# Reading the interface of a minibinder against a glyoxylase-like hydrolase

The target is a glyoxylase-like metal-dependent hydrolase (beta-lactamase superfamily II) from Actinomycetota.

Target sequence: MRQLAEGVFQLLGRPPHFMNAYLVDDVLVDAGTPAAGRRIVAQLRGRELAAHVVTHAHPDHFGSSHVVCEEFGIPLWAGADDAAAIETATPVPAAGWLPGLLAKGKMPPPHPVARRLVEGDQVGSFVVLDVPGHSPGHIALWRESDRTLLCGDVFFRLPKVSAPWNFLTFDVVRNHQAMRRLAALRPALVLFGHGKPLRDPDHLARVAAALPTPAGAE

Starting binder sequence: MKFKGMSAKDVTKFMARTYASKNGDAAMEFAFAFFKSFFEFFDDDVFDDSYEDIERFFKAFLKDIK

Predicted starting complex, target first:
Amino acid sequence: MRQLAEGVFQLLGRPPHFMNAYLVDDVLVDAGTPAAGRRIVAQLRGRELAAHVVTHAHPDHFGSSHVVCEEFGIPLWAGADDAAAIETATPVPAAGWLPGLLAKGKMPPPHPVARRLVEGDQVGSFVVLDVPGHSPGHIALWRESDRTLLCGDVFFRLPKVSAPWNFLTFDVVRNHQAMRRLAALRPALVLFGHGKPLRDPDHLARVAAALPTPAGAE
Amino acid sequence: MKFKGMSAKDVTKFMARTYASKNGDAAMEFAFAFFKSFFEFFDDDVFDDSYEDIERFFKAFLKDIK
Repeated sequence: MRQLAEGVFQLLGRPPHFMNAYLVDDVLVDAGTPAAGRRIVAQLRGRELAAHVVTHAHPDHFGSSHVVCEEFGIPLWAGADDAAAIETATPVPAAGWLPGLLAKGKMPPPHPVARRLVEGDQVGSFVVLDVPGHSPGHIALWRESDRTLLCGDVFFRLPKVSAPWNFLTFDVVRNHQAMRRLAALRPALVLFGHGKPLRDPDHLARVAAALPTPAGAE
Repeated sequence: MKFKGMSAKDVTKFMARTYASKNGDAAMEFAFAFFKSFFEFFDDDVFDDSYEDIERFFKAFLKDIK
């Protein structure tokens, strides 16, 4: 694992920075695809973990959650409006045709969600921000003391920082609002679901400023 | 663009090259890994029977990567 901030580590992946998982104090954040399970378990072996949290209910974020929670005997936590999809291993809404296609695929194993996280809840030294858009129950993790943000897929960095692709996104207008909210924090460190760490506190604001002007609220 | 008769590997390469053409050659490794993972999500027979959905996926992808 690579240390990025106080108590914050990025797990190694293949390729690097592709489908990111983080250790935040004693909490695993995200779990990649099902293929990532052995790599995640190997990097965490010998550590005392309190919980596993996912930023949202997409198969490339909770793909190994069942395997990891079983291996370490730890609870799974998720945003309240994504919890049912994880518990039933069913696709969350996106473009109208996409959930039907994903349902034909190899969905990750279901797993009980022990805590349904809401705005203001604590995950280690971080505060949960409820940032629906990319998925109905998408969460971010924010630490004020060093202005570290784990944004999940509210932003992509592939390799440019951008909105997540619209066809993957439950509510594009709400995700743009989430992007504006997170950009306003001017985070000193941004950690993505996909992409390299960002240490320019004004970069998210420049990306958010280029978004379409809202035609109406939400 | 029609994908009928193309393997998942060939579709992956085509979509990754398309992404890199708009985002620079440095984006190729991520794009290839992403589309490889996405299409490995499906068994080969599901992939072969879903070409209309894959074509919808590609059209939506092109719109979003402008």

Every structure and binding outcome described here comes from calculation, and none has been measured in an experiment.

## Valine in place of Glu29, arginine in place of Asp64

What happens when the binder gives up acidic side chains on helices 2 and 3?

Prediction: The candidate greatly underperforms the starting design in silico and has no reliable pose. Binder Glu29 rests against target Pro15, while Asp64 hydrogen-bonds to the backbone of target Asn166 and Phe167. Arginine probably cannot replace a short hydrogen-bond acceptor there, though either substitution could be responsible. The starting design remains the baseline, which changes only when a candidate outperforms it.

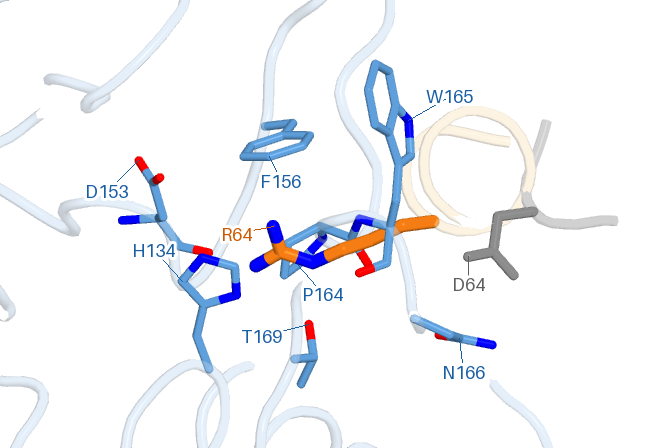
Arginine (orange) in place of binder Asp64 (gray), with target residues in blue, including Trp165 and Asn166. The close-ups each come from a single predicted structure, whose polar contacts are dashed; some don't hold up in repeat predictions, and the text doesn't count them.

## Tyrosine in place of Phe38, isoleucine in place of Phe57

How does the binder fare with a hydroxyl added on helix 2 and a ring removed from helix 3?

Prediction: Predicted binding is weaker. Binder position 38 only grazes the target's leucines with either side chain. Ile57 retains target Trp97 and Phe167 and adds Leu101, but binder Glu40 loses its backbone hydrogen bond to target Lys106. That loss may outweigh the added packing.

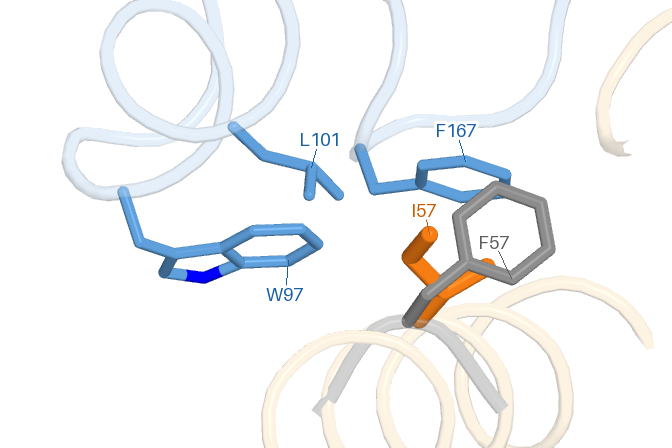
Isoleucine in place of binder Phe57, beside target Trp97, Leu101 and Phe167.

## Valine in place of Ala33, tryptophan in place of Glu40

What do two bulkier side chains do on helix 2?

Prediction: The calculation disfavors them. Binder Val33 meets target Pro15 and Phe18, as alanine does. Trp40 lies against target Pro34 and Lys106, but the backbone hydrogen bond disappears. Binder Phe38 takes over target Leu102 from Phe41, while contacts from binder Glu29 to target Pro15 and from Phe30 to target His17 are lost. The exchange appears to cost more than it brings.

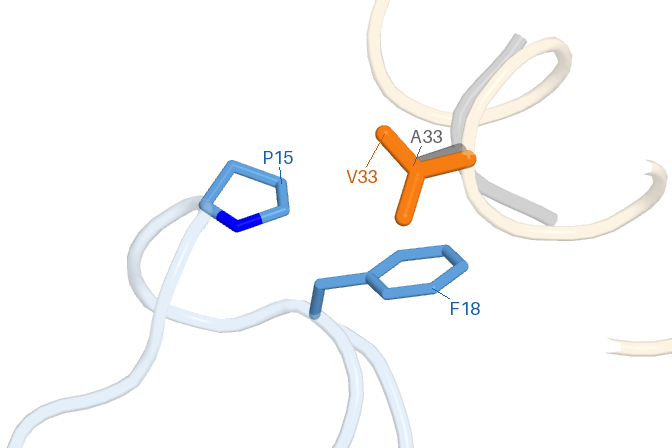
Valine in place of binder Ala33, with target Pro15 and Phe18.

## Phenylalanine in place of Tyr19, methionine in place of Phe61

Suppose helix 1 sheds a hydroxyl and helix 3 trades a ring for a flexible chain: what follows?

Prediction: The pair is predicted to diminish binding. Binder Tyr19 touches target Leu158 and Trp165 and hydrogen-bonds to the Leu158 backbone, whereas Phe19 makes no lasting contact. Met61 preserves the contacts with target Trp165 and Phe167. The missing hydroxyl is a plausible cause, although it is not tested alone and packing also shifts elsewhere.

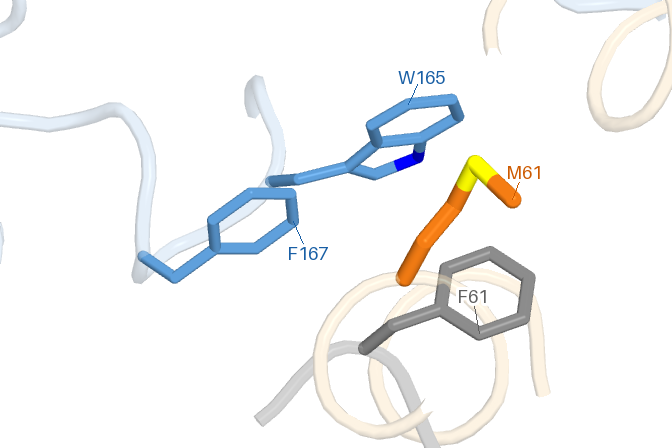
Methionine in place of binder Phe61, near target Trp165 and Phe167.

## Isoleucine in place of both Ala33 and Ala60

How does the interface respond when alanines on helices 2 and 3 grow?

Prediction: Predicted binding is far weaker, and no dependable complex emerges. In the baseline, binder Ala33 faces target Pro15 and Phe18, and Ala60 faces target Trp97 and Phe167. Isoleucine branches close to the backbone and may fit poorly at either helical site.

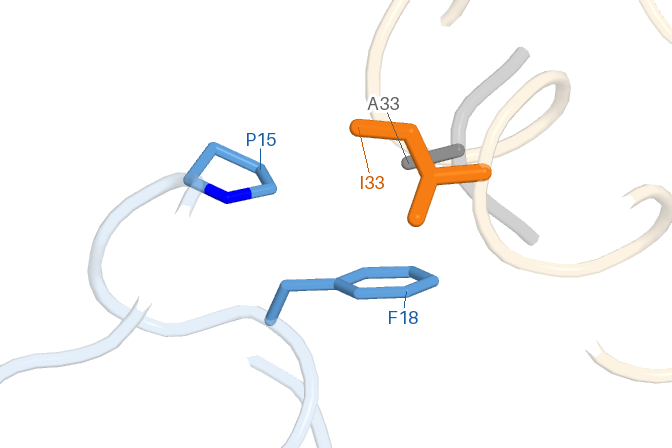
Isoleucine in place of binder Ala33, beside target Pro15 and Phe18.

## Leucine in place of Tyr19, tyrosine in place of Ala33

What if helix 1 loses a tyrosine and helix 2 acquires one?

Prediction: This candidate is strongly disfavored by the calculation, which cannot place it with confidence. Leucine cannot make the side-chain hydrogen bond from binder Tyr19 to target Leu158, and a large ring at position 33 might crowd target Pro15 and Phe18. Both explanations are inferred from the baseline.

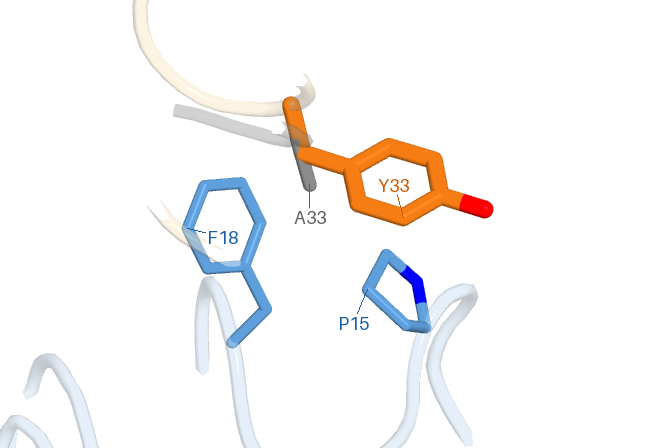
Tyrosine in place of binder Ala33, with target Pro15 and Phe18.

## Serine in place of Glu40, tyrosine in place of Asp43

What comes of neutralizing two acids, late in helix 2 and in the following loop?

Prediction: The candidate underperforms badly in silico, with no trustworthy pose. Both original residues engage target Lys106, Glu40 through a backbone hydrogen bond and Asp43 through a salt bridge. Removing negative charge beside that lysine probably loosens this part of the interface.

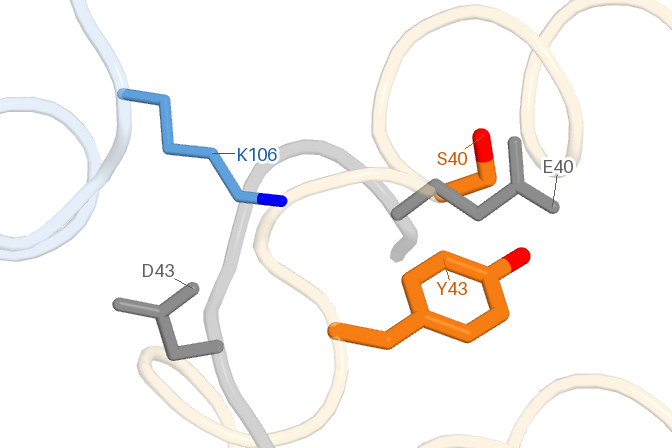
Serine in place of binder Glu40 and tyrosine in place of Asp43, with target Lys106.

## Tyrosine in place of Phe57, serine in place of Ala60

How do two added hydroxyls on helix 3 affect the design?

Prediction: They are predicted to diminish binding sharply, leaving the binder's placement uncertain. Binder Phe57 and Ala60 both lie against target Trp97 and Phe167. Burying a hydroxyl without a hydrogen-bond partner is costly, which may be the difficulty on this aromatic surface.

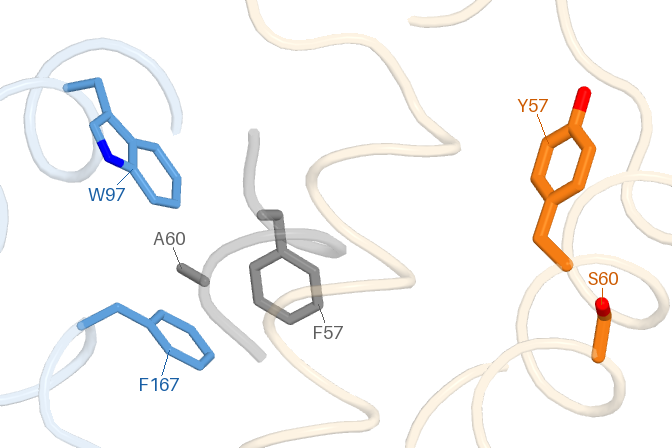
Tyrosine in place of binder Phe57 and serine in place of Ala60, near target Trp97 and Phe167.

## Glutamine in place of Glu40, proline in place of Phe61

What would you expect from an amide on helix 2 and a proline in helix 3?

Prediction: Predicted binding is much weaker, and the complex has no convincing arrangement. Proline removes the ring that meets target Trp165 and Phe167 and, lacking a backbone NH, probably disturbs the helix. Glutamine also removes a charge near target Lys106, so proline cannot be blamed alone.

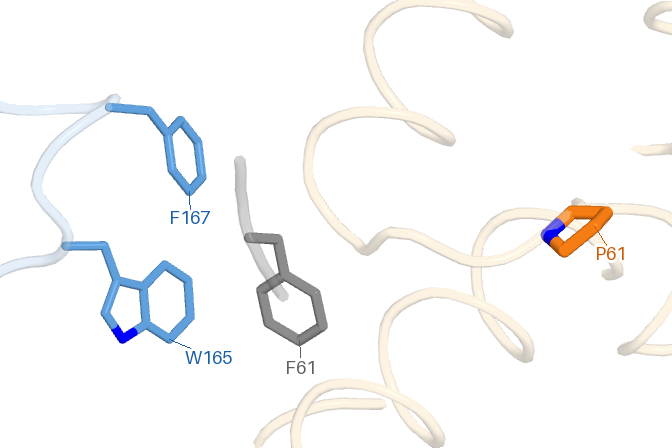
Proline in place of binder Phe61, with target Trp165 and Phe167.

## Leucine in place of Phe34, histidine in place of Phe61

What happens when a helix 2 phenylalanine turns aliphatic and one on helix 3 turns polar?

Prediction: The calculation heavily disfavors the pair and finds no reliable pose. Binder Phe34 spans target Phe18 and Trp165, and Phe61 spans target Trp165 and Phe167. Leucine lacks a flat face and histidine is harder to bury, so either could disrupt this aromatic cluster.

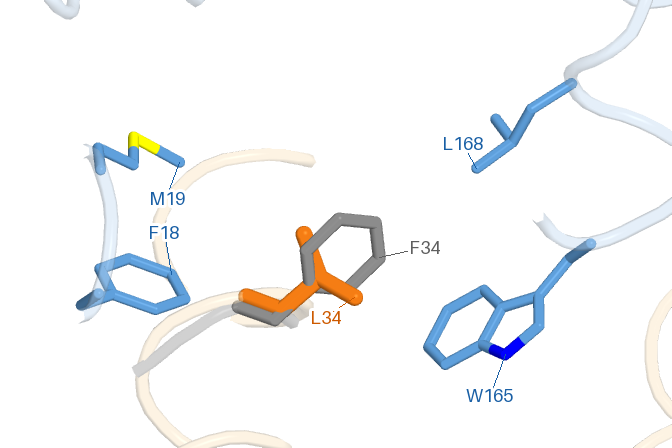
Leucine in place of binder Phe34, among target Phe18, Met19, Trp165 and Leu168.

## Alanine in place of Phe30, valine in place of Phe57

Where does shrinking a phenylalanine on each of helices 2 and 3 lead?

Prediction: The candidate outperforms the baseline in silico. Binder Ala30 keeps target Leu158 but gives up His17 and Phe18, while Val57 still reaches target Trp97 and Phe167. Binder Glu29 leaves target Pro15, yet Phe34 gains target Leu168 and Phe35 gains target Trp165. The smaller side chains may let neighboring rings settle against the target. Both substitutions enter the new baseline.

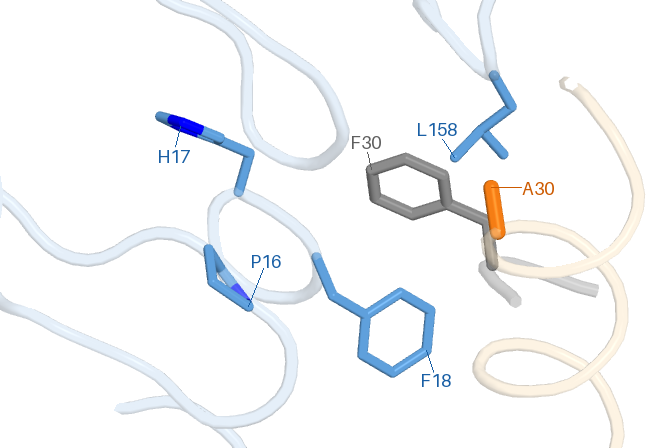
Alanine in place of binder Phe30, with target Pro16, His17, Phe18 and Leu158.

## Isoleucine in place of Phe38, leucine in place of Phe61

What if two other rings on those helices become aliphatic?

Prediction: Predicted binding is weaker than for the new baseline. Binder Phe38 brushes target Leu98, Leu102 and Leu168, whereas Ile38 holds no consistent contact, and binder Phe42 loses target Leu102. Leu61 still meets target Trp165 and Phe167, though perhaps less snugly than a ring does.

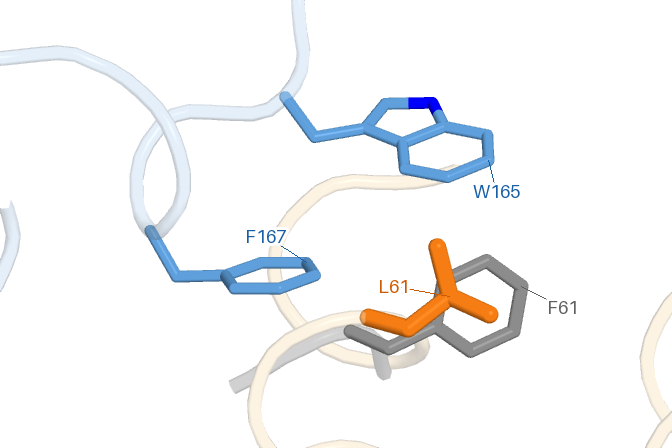
Leucine in place of binder Phe61, beside target Trp165 and Phe167.

## Leucine in place of Ala33, asparagine in place of Ser50

How do a longer nonpolar side chain on helix 2 and an amide on helix 3 fare?

Prediction: Together they are predicted to boost binding, and both join the baseline. Binder Ala33 touches only target Phe18 at this stage, while leucine also reaches Pro15. Where Ser50 skims the surface, Asn50 rests on target Leu101 and hydrogen-bonds to Lys104, although binder Asp53 loses its salt bridge to that lysine. Leucine branches farther out than valine or isoleucine and is smaller than tyrosine, which may suit position 33, but its contribution is not isolated.

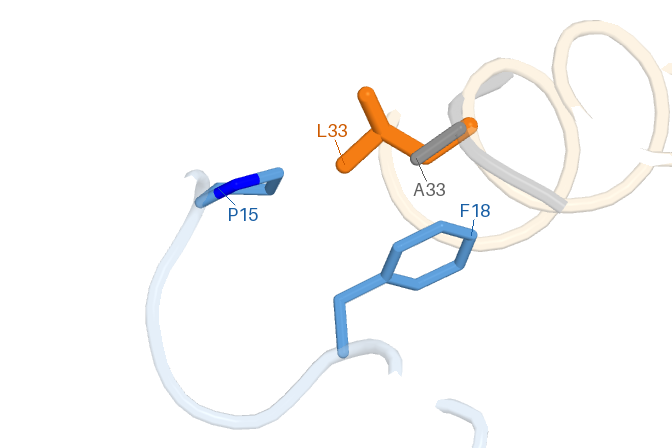
Leucine in place of binder Ala33, near target Pro15 and Phe18.

## Tyrosine in place of Phe35, alanine in place of Ser37

What results from adding one hydroxyl to helix 2 and removing another?

Prediction: The candidate underperforms in silico. Binder Tyr35 keeps phenylalanine's contacts with target Trp165 and Phe167, but Ala37 only grazes target Phe18, which serine sits against. Either that looser contact or a hydroxyl among aromatic rings could account for the result.

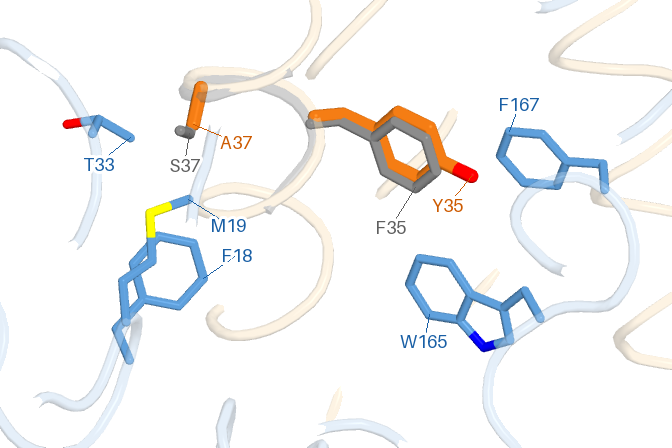
Tyrosine in place of binder Phe35 and alanine in place of Ser37, with target residues including Phe18, Trp165 and Phe167.

## Glutamate in place of Lys13, glycine in place of Ala20

What do a charge reversal and a glycine do in helix 1?

Prediction: The calculation strongly disfavors them. Neither position has a stable target contact before or after, so direct contacts offer no explanation. However, binder Tyr19 loses its hydrogen bond to target Leu158 and its contact with Trp165, and binder Leu33 leaves target Pro15. Despite some new packing elsewhere, the substitutions may unsettle the helix that positions Tyr19.

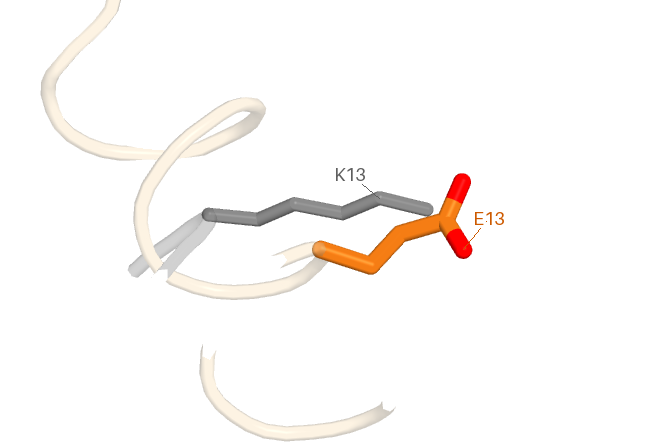
Glutamate in place of binder Lys13, with no target residue near enough to draw.

## Leucine in place of Ala27, phenylalanine in place of Asp53

How does added hydrophobic bulk on helices 2 and 3 play out?

Prediction: Predicted binding is far weaker, with no settled pose. Binder Ala27 lies against target Pro159 and Asp53 against target Leu101. The larger side chains may not fit, and phenylalanine also removes a negative charge near target Lys104.

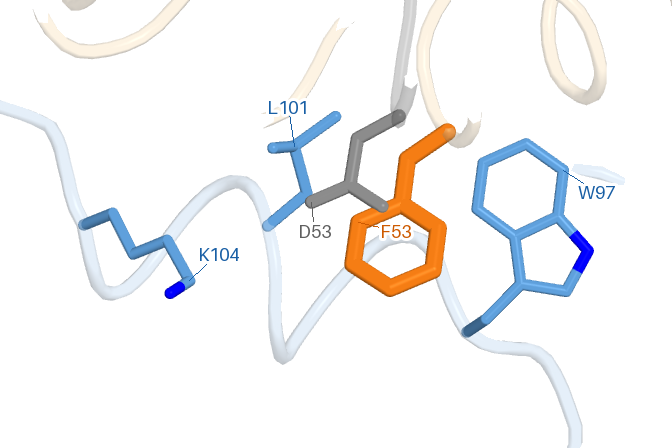
Phenylalanine in place of binder Asp53, with target Trp97, Leu101 and Lys104.

## What does this target want from a binder?

The best design carries alanine in place of Phe30, leucine in place of Ala33, asparagine in place of Ser50 and valine in place of Phe57. It far outperforms the starting design in silico, and its interface is modelled with confidence.

Final binder sequence: MKFKGMSAKDVTKFMARTYASKNGDAAMEAAFLFFKSFFEFFDDDVFDDNYEDIERVFKAFLKDIK

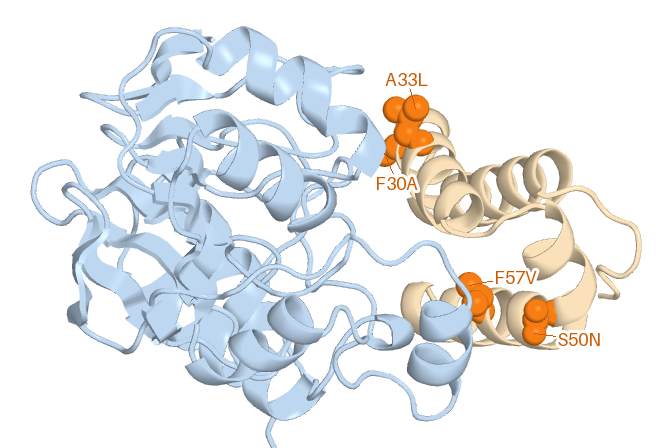
The whole final complex, with the target pale blue, the binder pale orange and the substituted side chains as orange spheres.

The predictions favor an aromatic center, with binder Phe34, Phe35 and Phe61 around target Trp165, and binder Phe38, Phe41 and Phe42 against target Leu102. Around it they favor modest nonpolar side chains: alanine at binder positions 27, 30 and 60, leucine at 33 against target Pro15 and Phe18, and valine at 57 against target Trp97 and Phe167.

They also favor polar groups with specific partners: binder Tyr19 with the backbone of target Leu158, Asp43 with target Lys106, Asn50 with target Lys104, and Asp64 with target Asn166 and Phe167. Backbone hydrogen bonds further link binder Glu40 and Phe41 to target Lys106.

The calculations disfavor candidates that remove these polar links, replace binder Phe61, add hydroxyls against the target's aromatic patch, enlarge binder Ala27 or Ala60, or put proline or glycine into a helix. Because every substitution is tested in a pair, each preference at a single position remains an inference.